# Questions at an Antibody Interface: A Response Regulator from Pirellulaceae

The target is a two-component response regulator protein from Pirellulaceae: MQSLHVLVIEDDVDFANTLEMTLRASHHHVTVTHNWLSVMAKLRTDDFDLIVADVETPTGNGLTALEFLNQDDAVAKIEKVFVTGRDDAETMRRCREMNAAYLHKTPRVFAELDEFVRSICNTPARVHA

The starting binder is an antibody Fv, with heavy chain HC and light chain LC, each numbered sequentially: VH: QVQLQESGPGLVAPSQSLSITCTVSGFSLTSSIVNWVRQPPGKGLEWLGMIDDEGDTAYNSALKSRLSISKDNSKSQVFLKMNSLHTDDTARYYCARQPKQGLDYWGQGTTVTVSS VL: DIVLTQSPASLSASVGETVTITCRASGNIDDDLAWYQQKQGKSPQLLVYYASRLEDGVPSRFSGSGSGTQYSLKINSLQPDDFGSYYCQHNFLVSTFGGGTKLEIK

Predicted structure:
Amino acid sequence: MQSLHVLVIEDDVDFANTLEMTLRASHHHVTVTHNWLSVMAKLRTDDFDLIVADVETPTGNGLTALEFLNQDDAVAKIEKVFVTGRDDAETMRRCREMNAAYLHKTPRVFAELDEFVRSICNTPARVHA
Amino acid sequence: QVQLQESGPGLVAPSQSLSITCTVSGFSLTSSIVNWVRQPPGKGLEWLGMIDDEGDTAYNSALKSRLSISKDNSKSQVFLKMNSLHTDDTARYYCARQPKQGLDYWGQGTTVTVSS
Amino acid sequence: DIVLTQSPASLSASVGETVTITCRASGNIDDDLAWYQQKQGKSPQLLVYYASRLEDGVPSRFSGSGSGTQYSLKINSLQPDDFGSYYCQHNFLVSTFGGGTKLEIK
Repeated sequence: MQSLHVLVIEDDVDFANTLEMTLRASHHHVTVTHNWLSVMAKLRTDDFDLIVADVETPTGNGLTALEFLNQDDAVAKIEKVFVTGRDDAETMRRCREMNAAYLHKTPRVFAELDEFVRSICNTPARVHA
Repeated sequence: QVQLQESGPGLVAPSQSLSITCTVSGFSLTSSIVNWVRQPPGKGLEWLGMIDDEGDTAYNSALKSRLSISKDNSKSQVFLKMNSLHTDDTARYYCARQPKQGLDYWGQGTTVTVSS
Repeated sequence: DIVLTQSPASLSASVGETVTITCRASGNIDDDLAWYQQKQGKSPQLLVYYASRLEDGVPSRFSGSGSGTQYSLKINSLQPDDFGSYYCQHNFLVSTFGGGTKLEIK
């Protein structure tokens, strides 16, 4: 199974730790951040295969942040999944428009995330354009 | 209990540098964002910049060339430095904690007067 | 860069009245907006974050509303302790404050 380098943005430290543990148990390389300023810093220095993002963060709405960051083609090519407590139609629509997966924060979300990441690993070449 | 306390020089001459220390307690700088905000006498609030849990910074674009924010996690201290002072930099300077999309705890502020 | 325009700049009202203060953004800010109260000589206090969520310990007579570029802070049944200045703040990586609204006793 392919090992991914995953960037997690989640302000709830306990939830972020559980996301990290779930992904590391499947042998992925995980970098955890808690705000979008840290995300921008990590994106300048490292390469990532997947961003796991919350919508509500202290430094701005995560949908707005990734819509902004996706103006850089290198960031736009990174796979994205939102893990969020929001379940409204507008949130889901914005995820689809940026070609990002959407997972609702339920007790099943960790298993659903692991399943989504497996689907990425089993696709030999992912091309967005 | 969460507290922030600013400590600064009081009076500074024009063209010199300003250094202010924010000492925090009741929370860790390794898990929090701290902002700097100033307020000139009789005027509104002006955001200066912030430093996050990992030490990354962002600044007010109009002031960026003169500002530097740093911290010492082990001392629970955040530092503001501003170079090339003008009399317009006279203000009350605050540090404030940002746990979510708002600044929930503020220091009492420290007044800095820039005058000959 | 987002610019926040508060109105009115000042407002006189009596105890018991209901007032509304507005904050207009120069572009869509997606509810990334907070409201603060500052009493004379004191540090600002957070009232509302994410446009409409009331900070713990803030009386329920305060409420925030709005979306997109138009946001409001409503204060029902003004109390003597509510007089002072009010600021909106947008925070998206960098931050900006509105110009403030001074609320005075009529």

Everything here is computed, not measured: the structures are models, and each reported effect rests on how a structure prediction model rates the interface.

## Heavy chain loops around N35 and P58

Q: What is the verdict on HC D52E, a change in CDR-H2?

A: Detrimental, by prediction, so D52 stays in the working design. D52 hydrogen-bonds to the target's N35 and S38 and packs against N35. E52 keeps all of that, so the loss doesn't show at the changed residue itself. It shows around it: HC I33 no longer packs on N35, M50 loses T59, and E54 loses its salt bridge with the target's K42. A likely reason is that the longer acid fits less well here and disturbs its neighbors.

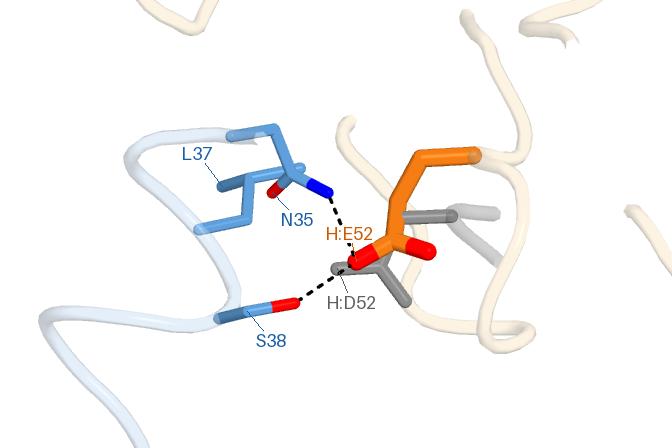
Close-up of HC D52E, with the old side chain in gray, the new one in orange and the target's N35, L37 and S38 in blue. These views use one predicted model apiece and draw its polar contacts as dashes; the discussion ignores those that don't recur across predictions.

Q: Does HC P99E, in CDR-H3, cost us anything in binding to the target?

A: No cost; binding is predicted to hold, though with no gain the working design keeps P99. The proline only grazes the target's P58, and E99 makes no steady contact at all. With so little at stake on either side, a neutral result is unsurprising. The model does place LC D30 near the target's E67, two negative charges that would not be expected to help each other.

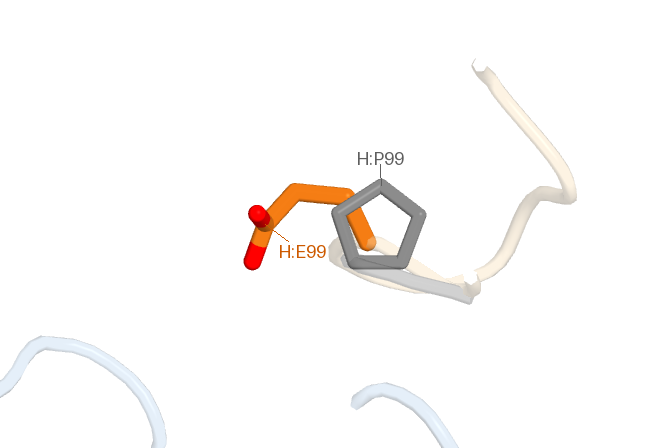
Close-up of HC P99E, where no target residue is close enough to be drawn.

Q: Were the binder to carry HC D53G, in CDR-H2, how would it fare against the target relative to the working design?

A: Likely worse, the model says, and D53 is kept. D53 hydrogen-bonds to the target's N35. Glycine has no side chain to offer in its place, and G53 makes no steady contact with the target. The lost hydrogen bond is the simplest explanation.

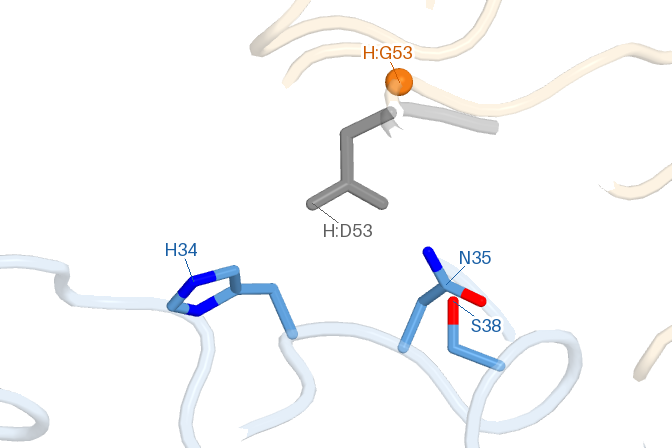
Close-up of HC D53G, with the target's H34, N35 and S38.

Q: Does the HC I33P variant, changed in CDR-H1, bind the target more tightly than the working design does?

A: No, far less tightly, according to the prediction, so I33 remains. I33 packs on the target's N35 and P58, and P33 has no steady contact with either. HC M50 also stops packing on T59. Proline is smaller than isoleucine and restricts the backbone, so it probably fails to fill the same space and may disturb the loop as well.

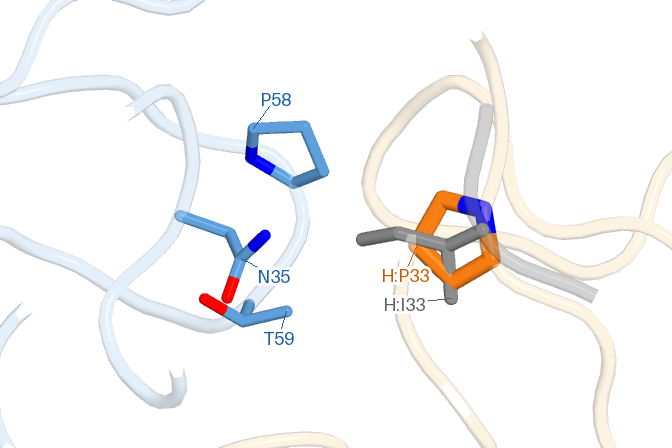
Close-up of HC I33P, with the target's N35, P58 and T59.

## Light chain loops over the helices

Q: Evaluate LC L93F, a change in CDR-L3: better binder, worse binder, or equivalent?

A: Equivalent, as far as the model can tell, so the working design keeps L93. The leucine packs on the target's W36 and M40, while its backbone hydrogen-bonds with the backbone of T59. F93 preserves all of this and adds packing on F68, and the side chain of LC N91 now hydrogen-bonds to the backbone of P58. The contacts don't explain why these additions bring no predicted gain. What the result does suggest is that this greasy spot accepts either an aliphatic or an aromatic side chain.

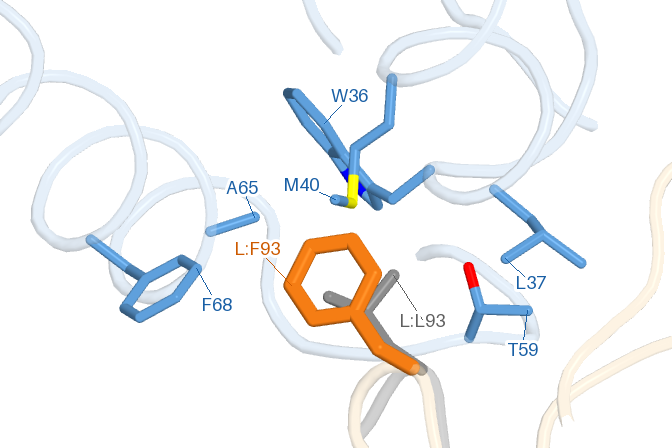
Close-up of LC L93F, with the target's W36, L37, M40, T59, A65 and F68.

Q: True or false: the LC D30Y variant, changed in CDR-L1, binds the target less tightly than the working design does.

A: False; it is predicted to bind more tightly, and Y30 joins the working design. This is a real exchange. D30 has a salt bridge with the target's R94, a hydrogen bond to T64 and some packing on N61. Y30 gives up the first two and instead packs across N61, E90 and R94. The likely benefit is the broad aromatic surface, which can cover several residues at once and, unlike aspartate, brings no negative charge close to E90.

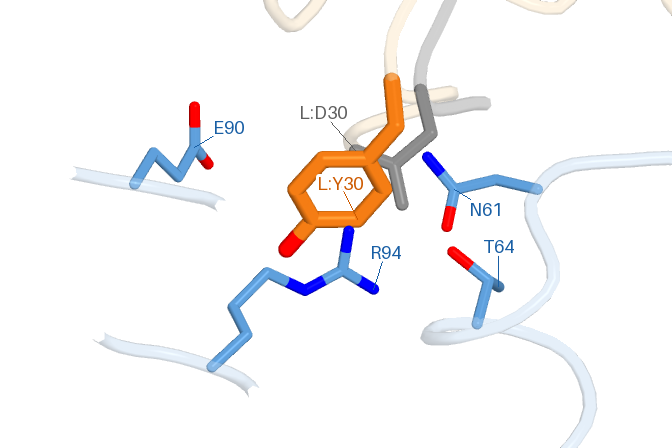
Close-up of LC D30Y, with the target's N61, T64, E90 and R94.

## Heavy chain CDR-H3 and CDR-H2

Q: With Y30 in place, what is the verdict on HC Q98L, in CDR-H3?

A: Beneficial, by prediction, and L98 is carried forward. The side chain of Q98 hydrogen-bonds to the backbone of the target's P58; L98 drops that bond and packs on P58 instead. A nonpolar side chain against a proline is a natural match, which may be the reason. Other contacts shift too: HC I33 packs on P58, HC K100 forms a salt bridge with D11, and LC N91 hydrogen-bonds to the backbone of P58, while LC Y30 lets go of N61. The gain may therefore not belong to L98's own packing alone.

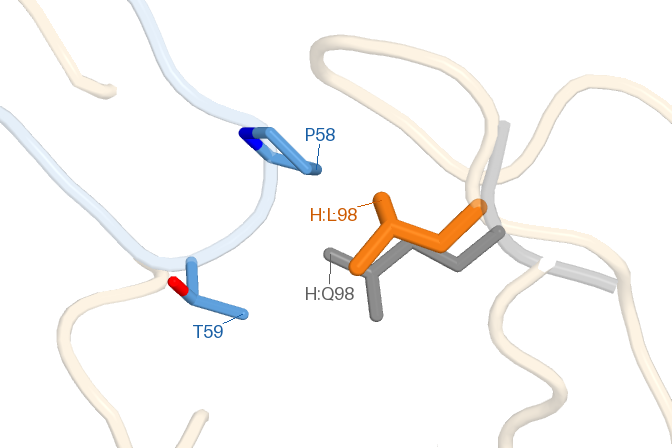
Close-up of HC Q98L, with the target's P58 and T59.

Q: Does HC E54D, in CDR-H2, cost us anything in binding to the target?

A: Yes, some binding is lost in the prediction, and E54 stays. E54 forms a salt bridge with the target's K42. D54 has the same charge on a shorter side chain, and it hydrogen-bonds to S38 instead. HC Q101 picks up hydrogen bonds to the backbone of T57 and P58, yet the variant still comes out behind. Reach is the probable issue: the shorter acid no longer pairs with the lysine.

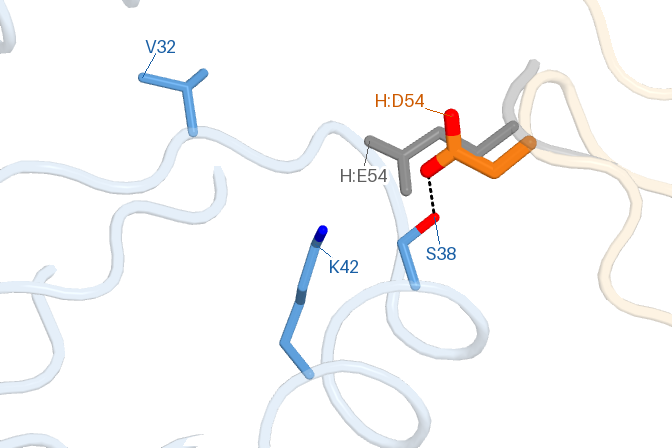
Close-up of HC E54D, with the target's V32, S38 and K42.

Q: Were the binder to carry HC D52W, how would it fare against the target relative to the working design?

A: Likely far worse, on the model's reading, so D52 holds its place. In the working design D52 hydrogen-bonds to the target's N35 and S38 and packs on N35 and L37. The model cannot settle on a placement for W52, so no contact can be credited to it. Tryptophan is much bulkier and lacks the acid's charge. Taken with D52E, this suggests that the position wants an acid, and a compact one.

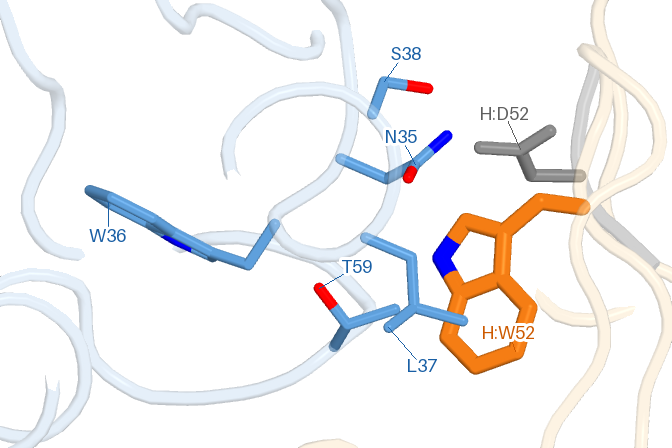
Close-up of HC D52W, with the target's N35, W36, L37, S38 and T59.

Q: Does the HC Q101N variant, changed in CDR-H3, bind the target more tightly than the working design does?

A: Yes, more tightly, the prediction says, and N101 enters the working design. Q101 has no steady contact with the target here, whereas the side chain of N101 hydrogen-bonds to the backbone of P58. The shorter amide may simply suit this spot better. On the light chain, Y30 packs on N61 again and F92 packs on G60, so the improvement may be shared.

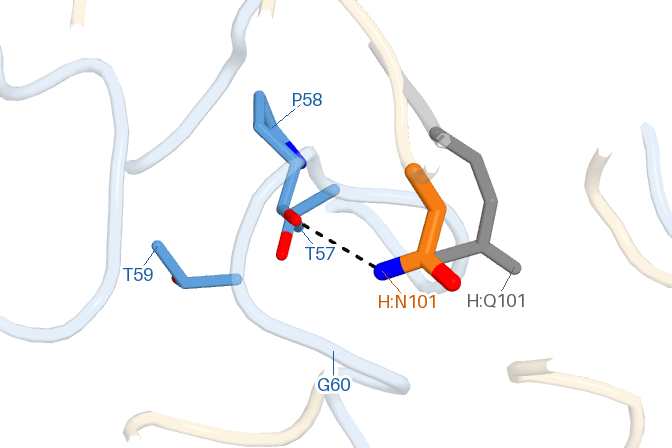
Close-up of HC Q101N, with the target's T57, P58, T59 and G60.

## Around E56 and N35

Q: Evaluate LC Y50N, in CDR-L2: better binder, worse binder, or equivalent?

A: Equivalent, in the model's estimate, and Y50 is retained. Y50 packs on the target's E56, and its side chain hydrogen-bonds to the backbone of T57. N50 loses that bond and scarcely reaches E56. LC Y30 gains packing on T64, which might make up for some of the loss, but the contacts don't settle the matter.

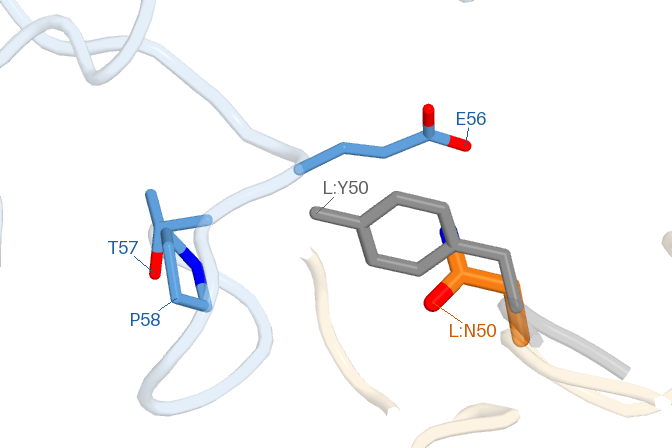
Close-up of LC Y50N, with the target's E56, T57 and P58.

Q: True or false: the HC D53S variant binds the target less tightly than the working design does.

A: True, it is predicted to bind less tightly, so D53 stays. The hydrogen bond from D53 to the target's N35 disappears, and S53 makes no steady contact of its own. HC E54 also loses its salt bridge with K42. Serine is polar but shorter and uncharged, and like glycine it fails to replace the aspartate. Polarity alone does not seem to be enough here.

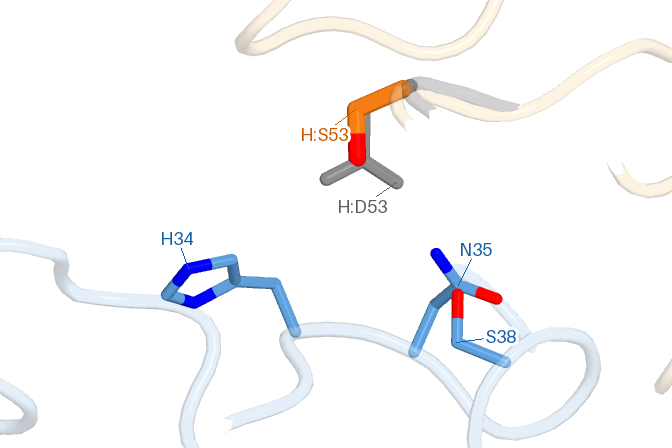
Close-up of HC D53S, with the target's H34, N35 and S38.

## The light chain from E56 to A65

Q: What is the verdict on LC Y50F?

A: Neutral, by prediction, and the working design keeps Y50. F50 still packs on the target's E56 but, without a hydroxyl, has no hydrogen bond to the backbone of T57. Since Y50N is also level, neither that bond nor the aromatic ring appears to carry much of the predicted binding.

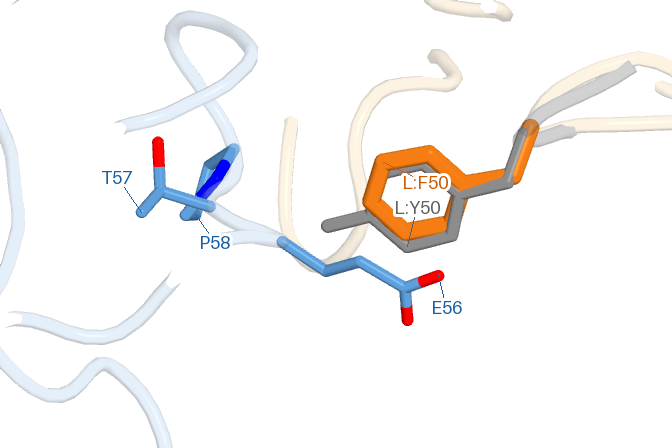
Close-up of LC Y50F, with the target's E56, T57 and P58.

Q: Does LC F92R, in CDR-L3, cost us anything in binding to the target?

A: Yes, the model expects a loss, and F92 is kept. F92 packs on the target's G60, T64 and A65; R92 holds on to T64 alone. Nearby, HC M50 loses L37, and LC L93 trades M40 for L37. A charged side chain is probably a poor substitute for an aromatic one beside A65 and G60.

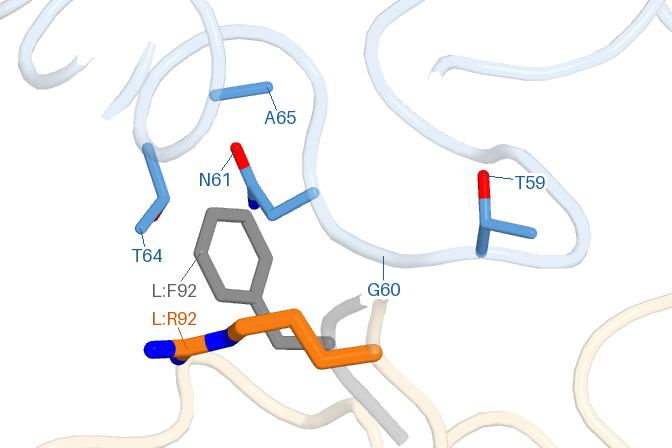
Close-up of LC F92R, with the target's T59, G60, N61, T64 and A65.

Q: Were the binder to carry LC R53K, in CDR-L2, how would it fare against the target relative to the working design?

A: Likely on par, the prediction suggests, so R53 remains. Both side chains are positively charged, and both form a salt bridge with the target's E56. Keeping the charge pair is the plain reason to expect little change.

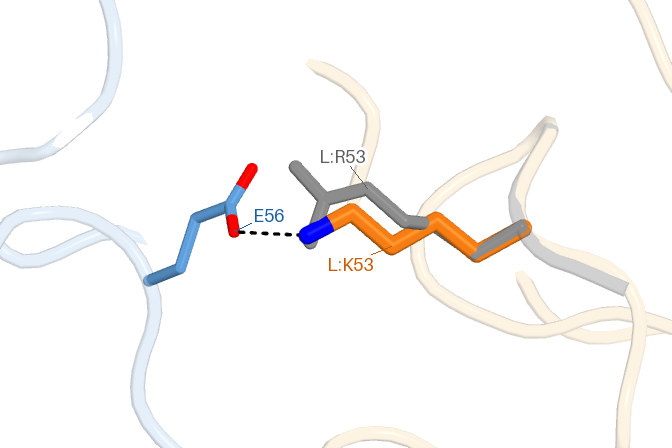
Close-up of LC R53K, with the target's E56.

## The final design

Q: Which design comes out best?

A: The one carrying LC D30Y, HC Q98L and HC Q101N, which is predicted to be far better than the start: VH: QVQLQESGPGLVAPSQSLSITCTVSGFSLTSSIVNWVRQPPGKGLEWLGMIDDEGDTAYNSALKSRLSISKDNSKSQVFLKMNSLHTDDTARYYCARLPKNGLDYWGQGTTVTVSS VL: DIVLTQSPASLSASVGETVTITCRASGNIYDDLAWYQQKQGKSPQLLVYYASRLEDGVPSRFSGSGSGTQYSLKINSLQPDDFGSYYCQHNFLVSTFGGGTKLEIK

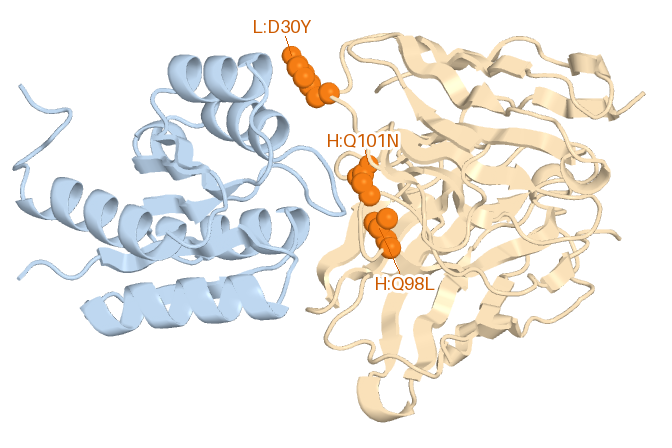
The whole final complex, with the target in pale blue, the binder in pale orange and the side chains that differ from the start as orange spheres.

## What this target wants from a binder

Q: Which positions carry the interface, and what does each need?

A: The predictions favor acids in CDR-H2, each with its own requirement. HC 52 wants aspartate, since both a longer acid and a bulky aromatic fall behind. HC 53 wants aspartate for N35, since glycine and serine both lose that contact. HC 54 wants glutamate, long enough to pair with K42.

Around P58, nonpolar contact is favored: isoleucine at HC 33 and leucine at HC 98. Asparagine at HC 101 adds a hydrogen bond to the P58 backbone. Neighboring contacts moved along with both CDR-H3 gains, so their exact causes remain open.

On the light chain, an aromatic residue suits position 30, across N61, E90 and R94, and position 92, against G60, T64 and A65. Position 93 takes leucine or phenylalanine equally well.

Q: Where is there freedom, and what is best avoided?

A: LC 50 tolerates tyrosine, phenylalanine or asparagine, HC 99 tolerates proline or glutamate, and LC 53 accepts either arginine or lysine opposite E56. The predictions advise against proline at HC 33, any of the tested replacements for the CDR-H2 acids, and arginine at LC 92. More contacts do not guarantee a better prediction, as L93F shows, and keeping the same contacts does not guarantee an equal one, as D52E shows.